The site considered here, on a lysostaphin from Acaryochloris, posed a mixed chemical problem. Its strands presented aromatic and aliphatic side chains interspersed with charged ones, and the surrounding loops carried both arginines and phenylalanines. A binder had to cover nonpolar surface while accommodating the polar groups beside it. The starting design was a helical minibinder of 68 residues. All structures and binding effects described here came from prediction, and none was measured experimentally.

Target sequence: MASPLQGFCHPLKGSGYLSQGIRSGTHRGRTEFAYDLAIAIGSPVYAMNRGRVIAREDRYPDDGGGRSKISKFNYIWIEHADGHRSAYLHLQQGFGRKVALREGSWVKAGQLIGYSGNSGFSTAPHLHIEVQEPGSLGKFTKTVPFSIAENCSGGQISRSAG

Starting binder sequence: DEDDEELDALLERLAHILAYARANGDDDIDLEEVRRVRREAEKEGNEEFIELFNELQRELSEILRARE

The binder's first helix ran across the site, with a loop and the other helices supplying further contacts. Substitutions always refer to the binder. Each variant was made from, and compared with, the current lead, which was initially the starting design.

H16Q left predicted affinity about the same and was not retained. In the first helix, the histidine had rested against the target's F73, W77 and L89. Glutamine kept the aromatic neighbours, lost L89 and formed a hydrogen bond to the target's Q132, suggesting an even trade of packing for polar contact.

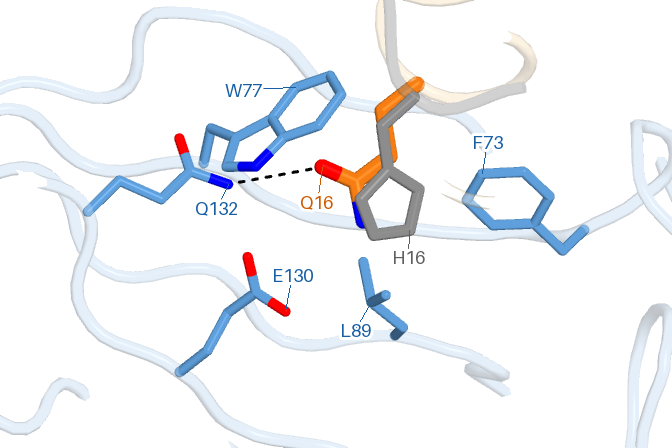
H16Q near target F73, W77, L89 and Q132, with the old side chain gray, the new one orange and target residues blue. Throughout, dashed lines are the polar contacts of just the one model drawn; a bond that most other predictions lack is treated as absent in the text.

The combination of H16Q, Y20F and N24T also ranked level with the lead and was set aside. Q16 again bonded to the target's Q132. F20 preserved the tyrosine's contacts with target I54, W77 and L137 and added A55, while position 24 only grazed I54 as either residue.

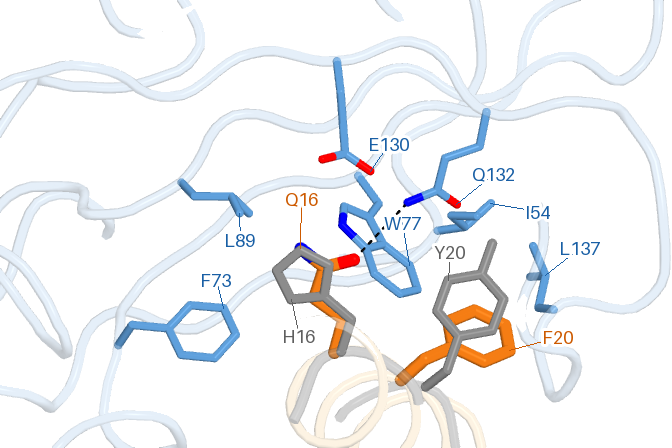
Y20F and H16Q among target I54, F73, W77, Q132 and L137.

I17V made no appreciable difference to predicted binding and was dropped. The shorter side chain still met the target's F140 and also touched G138, although binder D28 lost its hydrogen bond to target S136. One carbon fewer was evidently tolerable here.

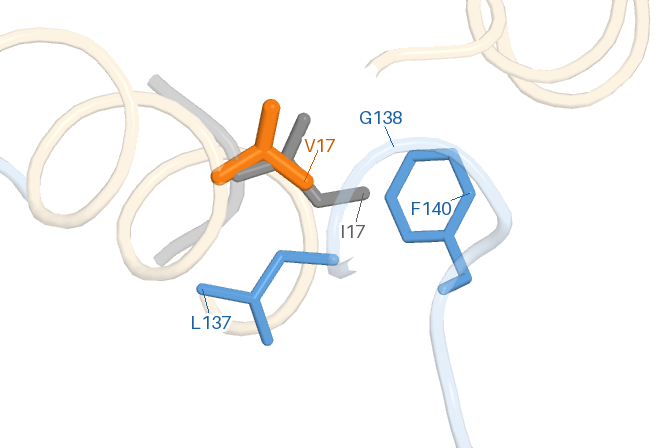
I17V beside target L137, G138 and F140.

Together, R13K and Y20Q were predicted to weaken binding, and no reliable complex was obtained. R13 had formed a salt bridge with the target's E130 and a hydrogen bond to the backbone of R30, while Y20 had covered I54, W77 and L137. Lysine offers fewer hydrogen-bonding geometries than arginine, and glutamine lacks an aromatic face, so either change could have been responsible.

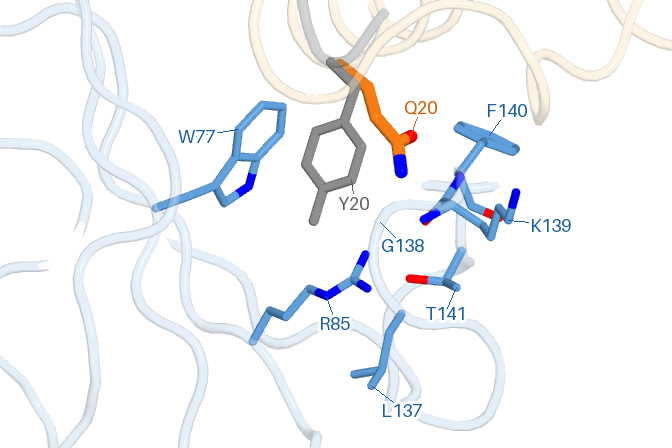
Y20Q near target W77, R85, L137 and F140.

With E12M and F49Q, the ranking was essentially unchanged, and neither was kept. M12 extended the glutamate's contact with target I70 to F121, and Q49, in the third helix, lay against target R67 as phenylalanine had. Binder E2 gained a salt bridge to target R28, but binder R13 and Y20 each lost some packing, which may have offset the gains.

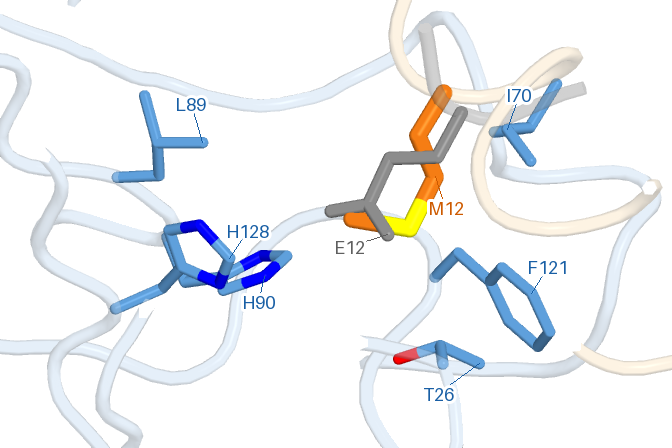
E12M near target I70, L89 and F121.

D8F was predicted to destabilize the complex, for which no dependable arrangement emerged. The aspartate, early in the first helix, had touched the target's F121 and formed a salt bridge with R67. A ring might have seemed a suitable partner for F121, but it removed the charge pairing and added bulk, either of which could explain the decline.

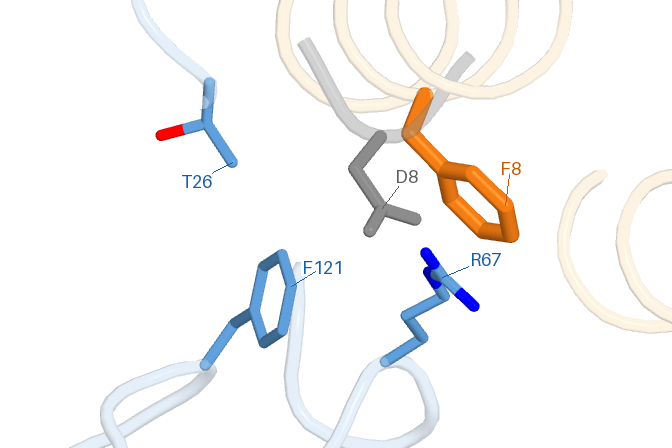
D8F beside target T26, R67 and F121.

The variant carrying A23S, D27S and L52V had higher predicted affinity and became the current lead. Where alanine had touched the target's A55, S23 formed a hydrogen bond to E103. Loop position 27 had no persistent target contact before or after, and V52 only brushed R67 and I70, whereas leucine had rested on R67. Binder R22 also gained a hydrogen bond to the backbone of target S71, and binder L56 reached I70. The serine's new bond was a plausible contributor, but no substitution was tested alone.

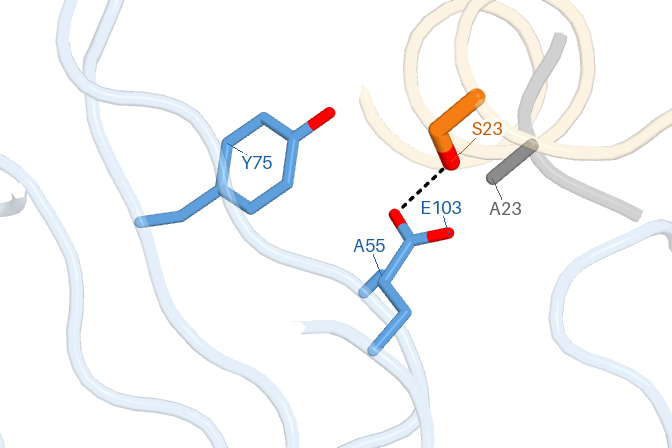
A23S with target A55, Y75 and E103.

I17M ranked worse than this new lead. Isoleucine now lay along the target's G138, K139 and F140, whereas methionine retained only F140. The more flexible chain may have supported this loop less well in this setting. The bond from binder D28 to target S136 also disappeared, although the same loss had been harmless with I17V.

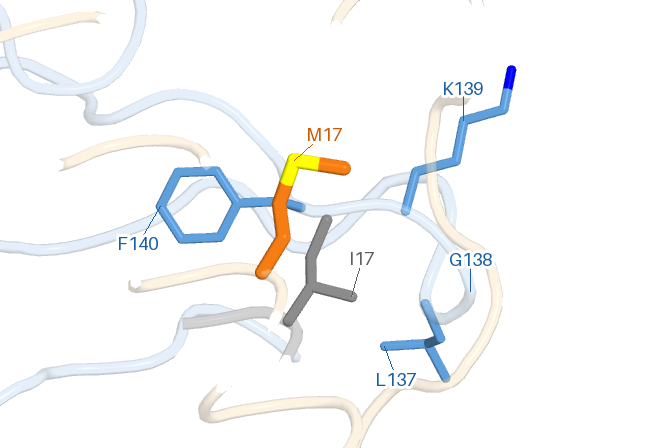
I17M beside the target loop from L137 to F140.

V34R was predicted to destabilize the complex severely, leaving no trustworthy model of binding. From the second helix, valine had pressed against the target's F140. Arginine probably introduced too much length and charge into a nonpolar contact, and it may also have disturbed packing between the binder's helices.

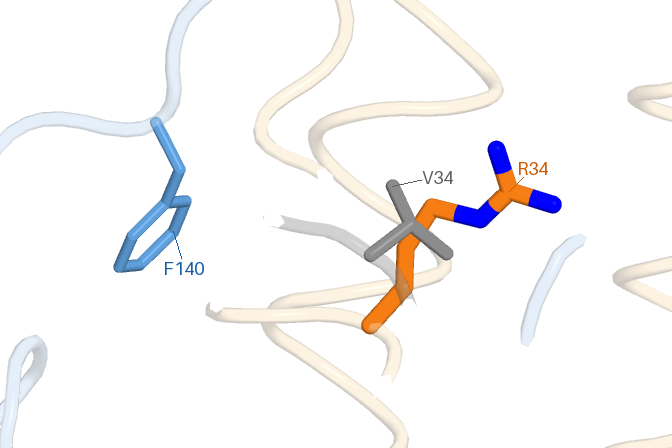
V34R next to target F140.

For L14V, predicted affinity was also far lower, and the binder could not be placed with confidence. The leucine had contacted the same target F140 from the first helix. Valine is shorter and less favourable in helices, so lost reach or a less stable helix might account for so large an effect from a conservative change.

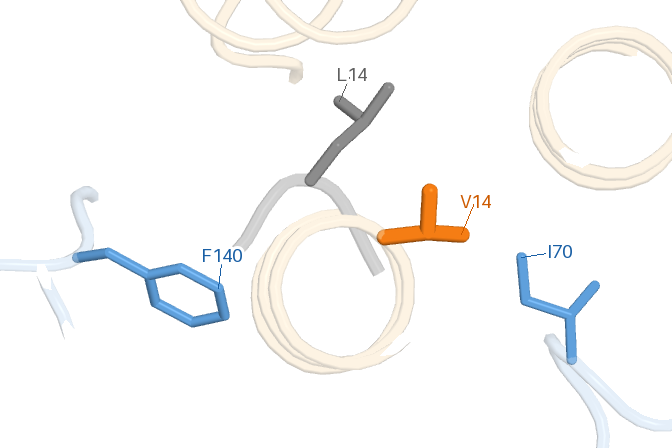
L14V with target I70 and F140.

The pair E5K and L56N ranked far worse and likewise gave no reliable complex. E5 had touched the target's G25 and formed a salt bridge with R28, while L56, in the third helix, had covered I70. Lysine would bring like charges together, and asparagine would make a hydrophobic contact polar. Their separate costs could not be resolved.

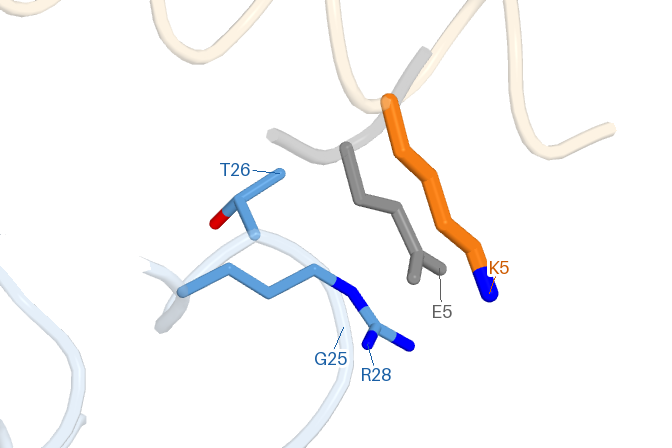
E5K near target G25, T26 and R28.

Y20F on its own was predicted to leave binding much as it was, and the lead stood. The tyrosine had touched the target's L137 and G138, whereas phenylalanine touched W77 and L137. The hydroxyl therefore appeared dispensable in this background.

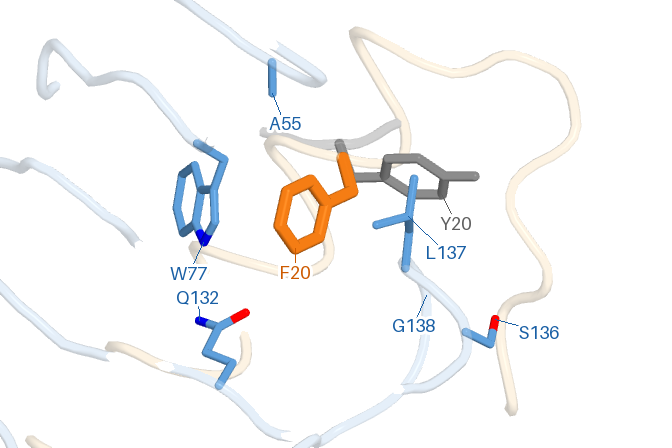
Y20F among target A55, W77, L137 and G138.

R13Y lowered predicted affinity. Tyrosine preserved the arginine's packing against the target's R30 and F140, but lost the salt bridge to E130 and the hydrogen bonds to the backbone of R30 and T141. Binder L14 also lost contact with F140. Filling the space was apparently insufficient without the charged, hydrogen-donating guanidinium group.

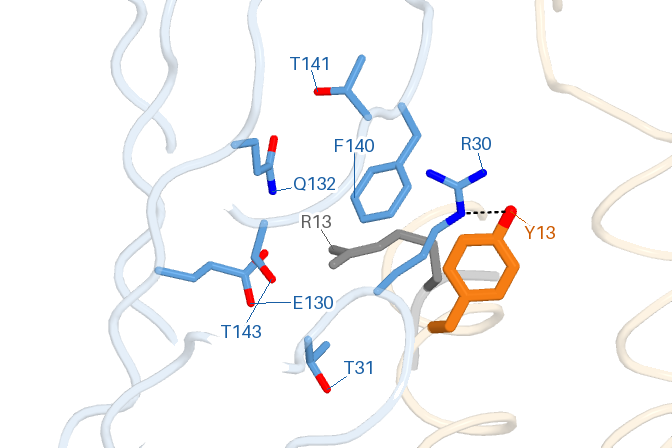
R13Y near target R30, E130, F140 and T141.

Combining H16W, S23Y and E33A was predicted to weaken binding greatly. W16 gave up the target's F73 while touching W77, A87 and L89. Y23 exchanged the hydrogen bond to E103 for one to target R52, and A33, in the second helix, lost the glutamate's contact with F140. The binder shifted, separating its E5 from target G25 and its D8 from F121. The larger rings may have displaced the first helix, although the contribution of E33A remained unknown.

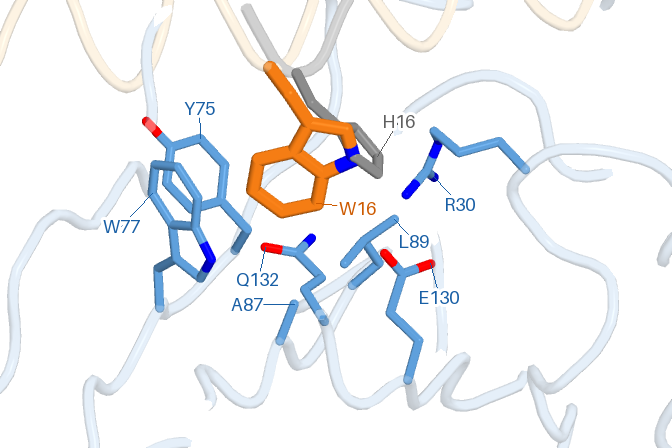
H16W among target Y75, W77, A87 and L89.

A9Q ranked worse than the lead. Alanine had only skimmed the target's T26, R28 and T31, while glutamine formed hydrogen bonds to the backbone of T26 and R28. One helical turn away, however, binder R13 lost its salt bridge to target E130 and its bond to the R30 backbone. The new interactions seemingly came at the expense of more valuable ones.

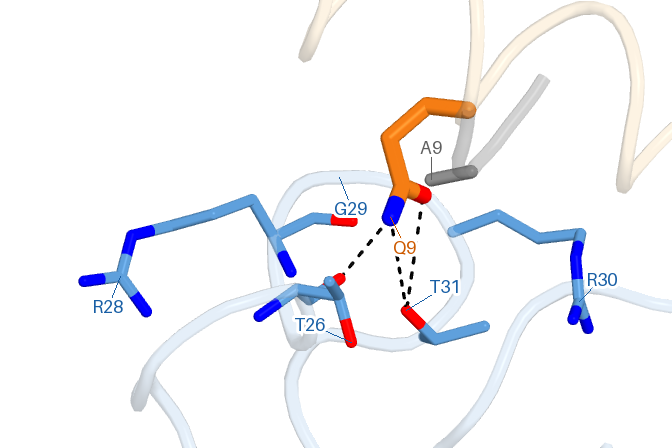
A9Q beside the target loop from T26 to T31.

I17M together with N24T was predicted to stabilize the complex, and both were carried forward. M17 touched the target's G138 and F140 but not K139, and T24 lightly approached I54 and A55, where asparagine had made no lasting contact. Binder A9, H16 and A19 gained contacts with target T26, L89 and F73, respectively, while R13 lost its bond to the R30 backbone. Because I17M alone had ranked worse against the same lead, N24T made the difference in this pairing. Its own faint contacts explained little, and it may have acted by adjusting how the helix sat.

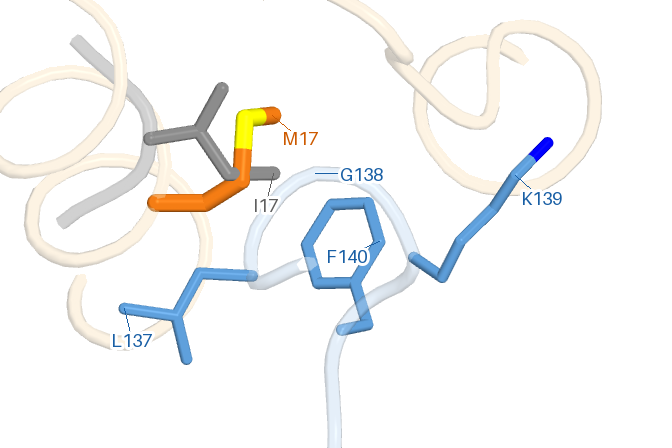
I17M with target G138, K139 and F140.

E5L was predicted to strengthen binding and gave the next lead. Leucine kept the contact with the target's G25 and replaced the salt bridge to R28 with packing against that arginine. Binder A9 also gained contact with target R28, H16 with F140, and Y20 with R85. An exposed salt bridge can be worth little in water, and covering the arginine's aliphatic stem may have served better.

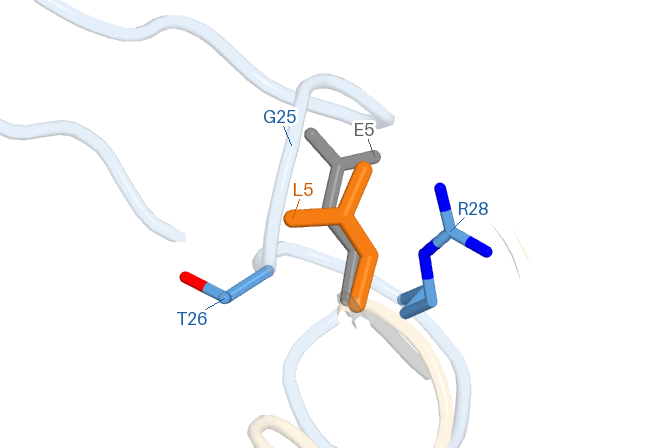
E5L beside target G25, T26 and R28.

Y20F, introduced into this lead, raised predicted affinity and was retained. Both rings contacted the target's I54, W77, R85 and F140, so the local partners did not explain the gain. Elsewhere, binder E12 reached target F121, R13 bonded to T31, and S27 met G138. The ring now had different neighbours from those in the earlier, neutral tests, and these may have made a hydroxyl more costly to bury.

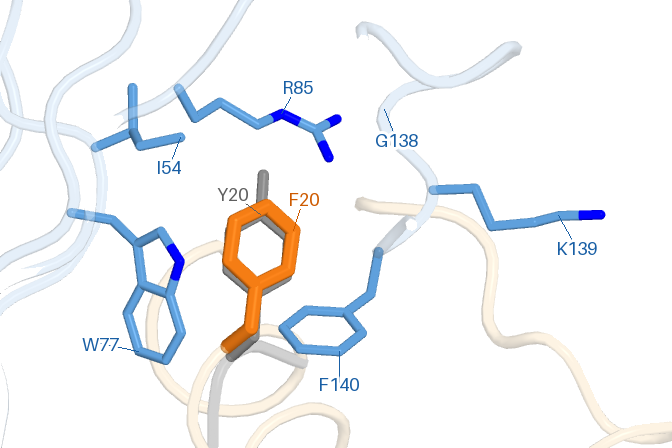
Y20F among target I54, W77, R85 and F140.

This variant was the best overall. It carried E5L, I17M, Y20F, A23S, N24T, D27S and L52V, ranked far better than the starting design, and had a confidently predicted interface.

Final binder sequence: DEDDLELDALLERLAHMLAFARSTGDSDIDLEEVRRVRREAEKEGNEEFIEVFNELQRELSEILRARE

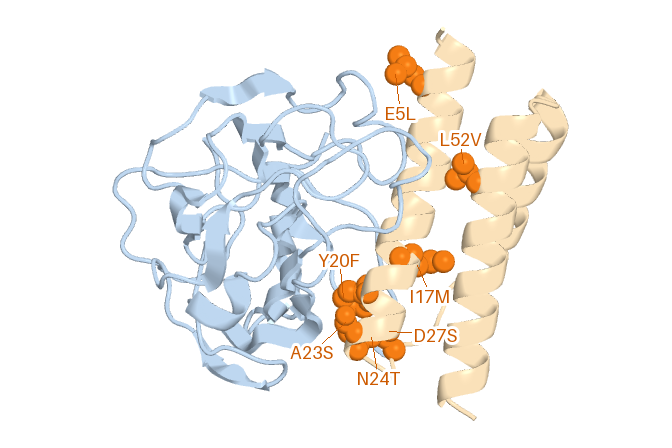
The final complex, with the target pale blue, the binder pale orange and side chains that differ from the start as orange spheres.

Overall, the predictions favoured a first helix that combined charged anchors with closely fitted nonpolar contacts. The anchors were an aspartate at binder position 8, paired with target R67, and an arginine at 13, paired with target E130. Leucine suited position 5 near target G25, and phenylalanine suited 20 against I54, W77, R85 and F140. Histidine or glutamine served at 16, and methionine at 17 was favoured only alongside threonine at 24. Small residues remained at 9 and 23, with S23 ultimately bonding to target Y75 instead of E103. The third helix met target R67 through E48 and F49, and I70 through V52 and L56.

The predictions argued against aromatic replacements for either anchor, glutamine at 9, and shortening L14 or putting arginine in place of V34, even though neither of those last two positions was a principal contact in the final model. Lysine at 5, asparagine at 56, large rings at 16 and 23, and lysine at 13 with glutamine at 20 were disfavoured only in combination, so the case against each was less certain.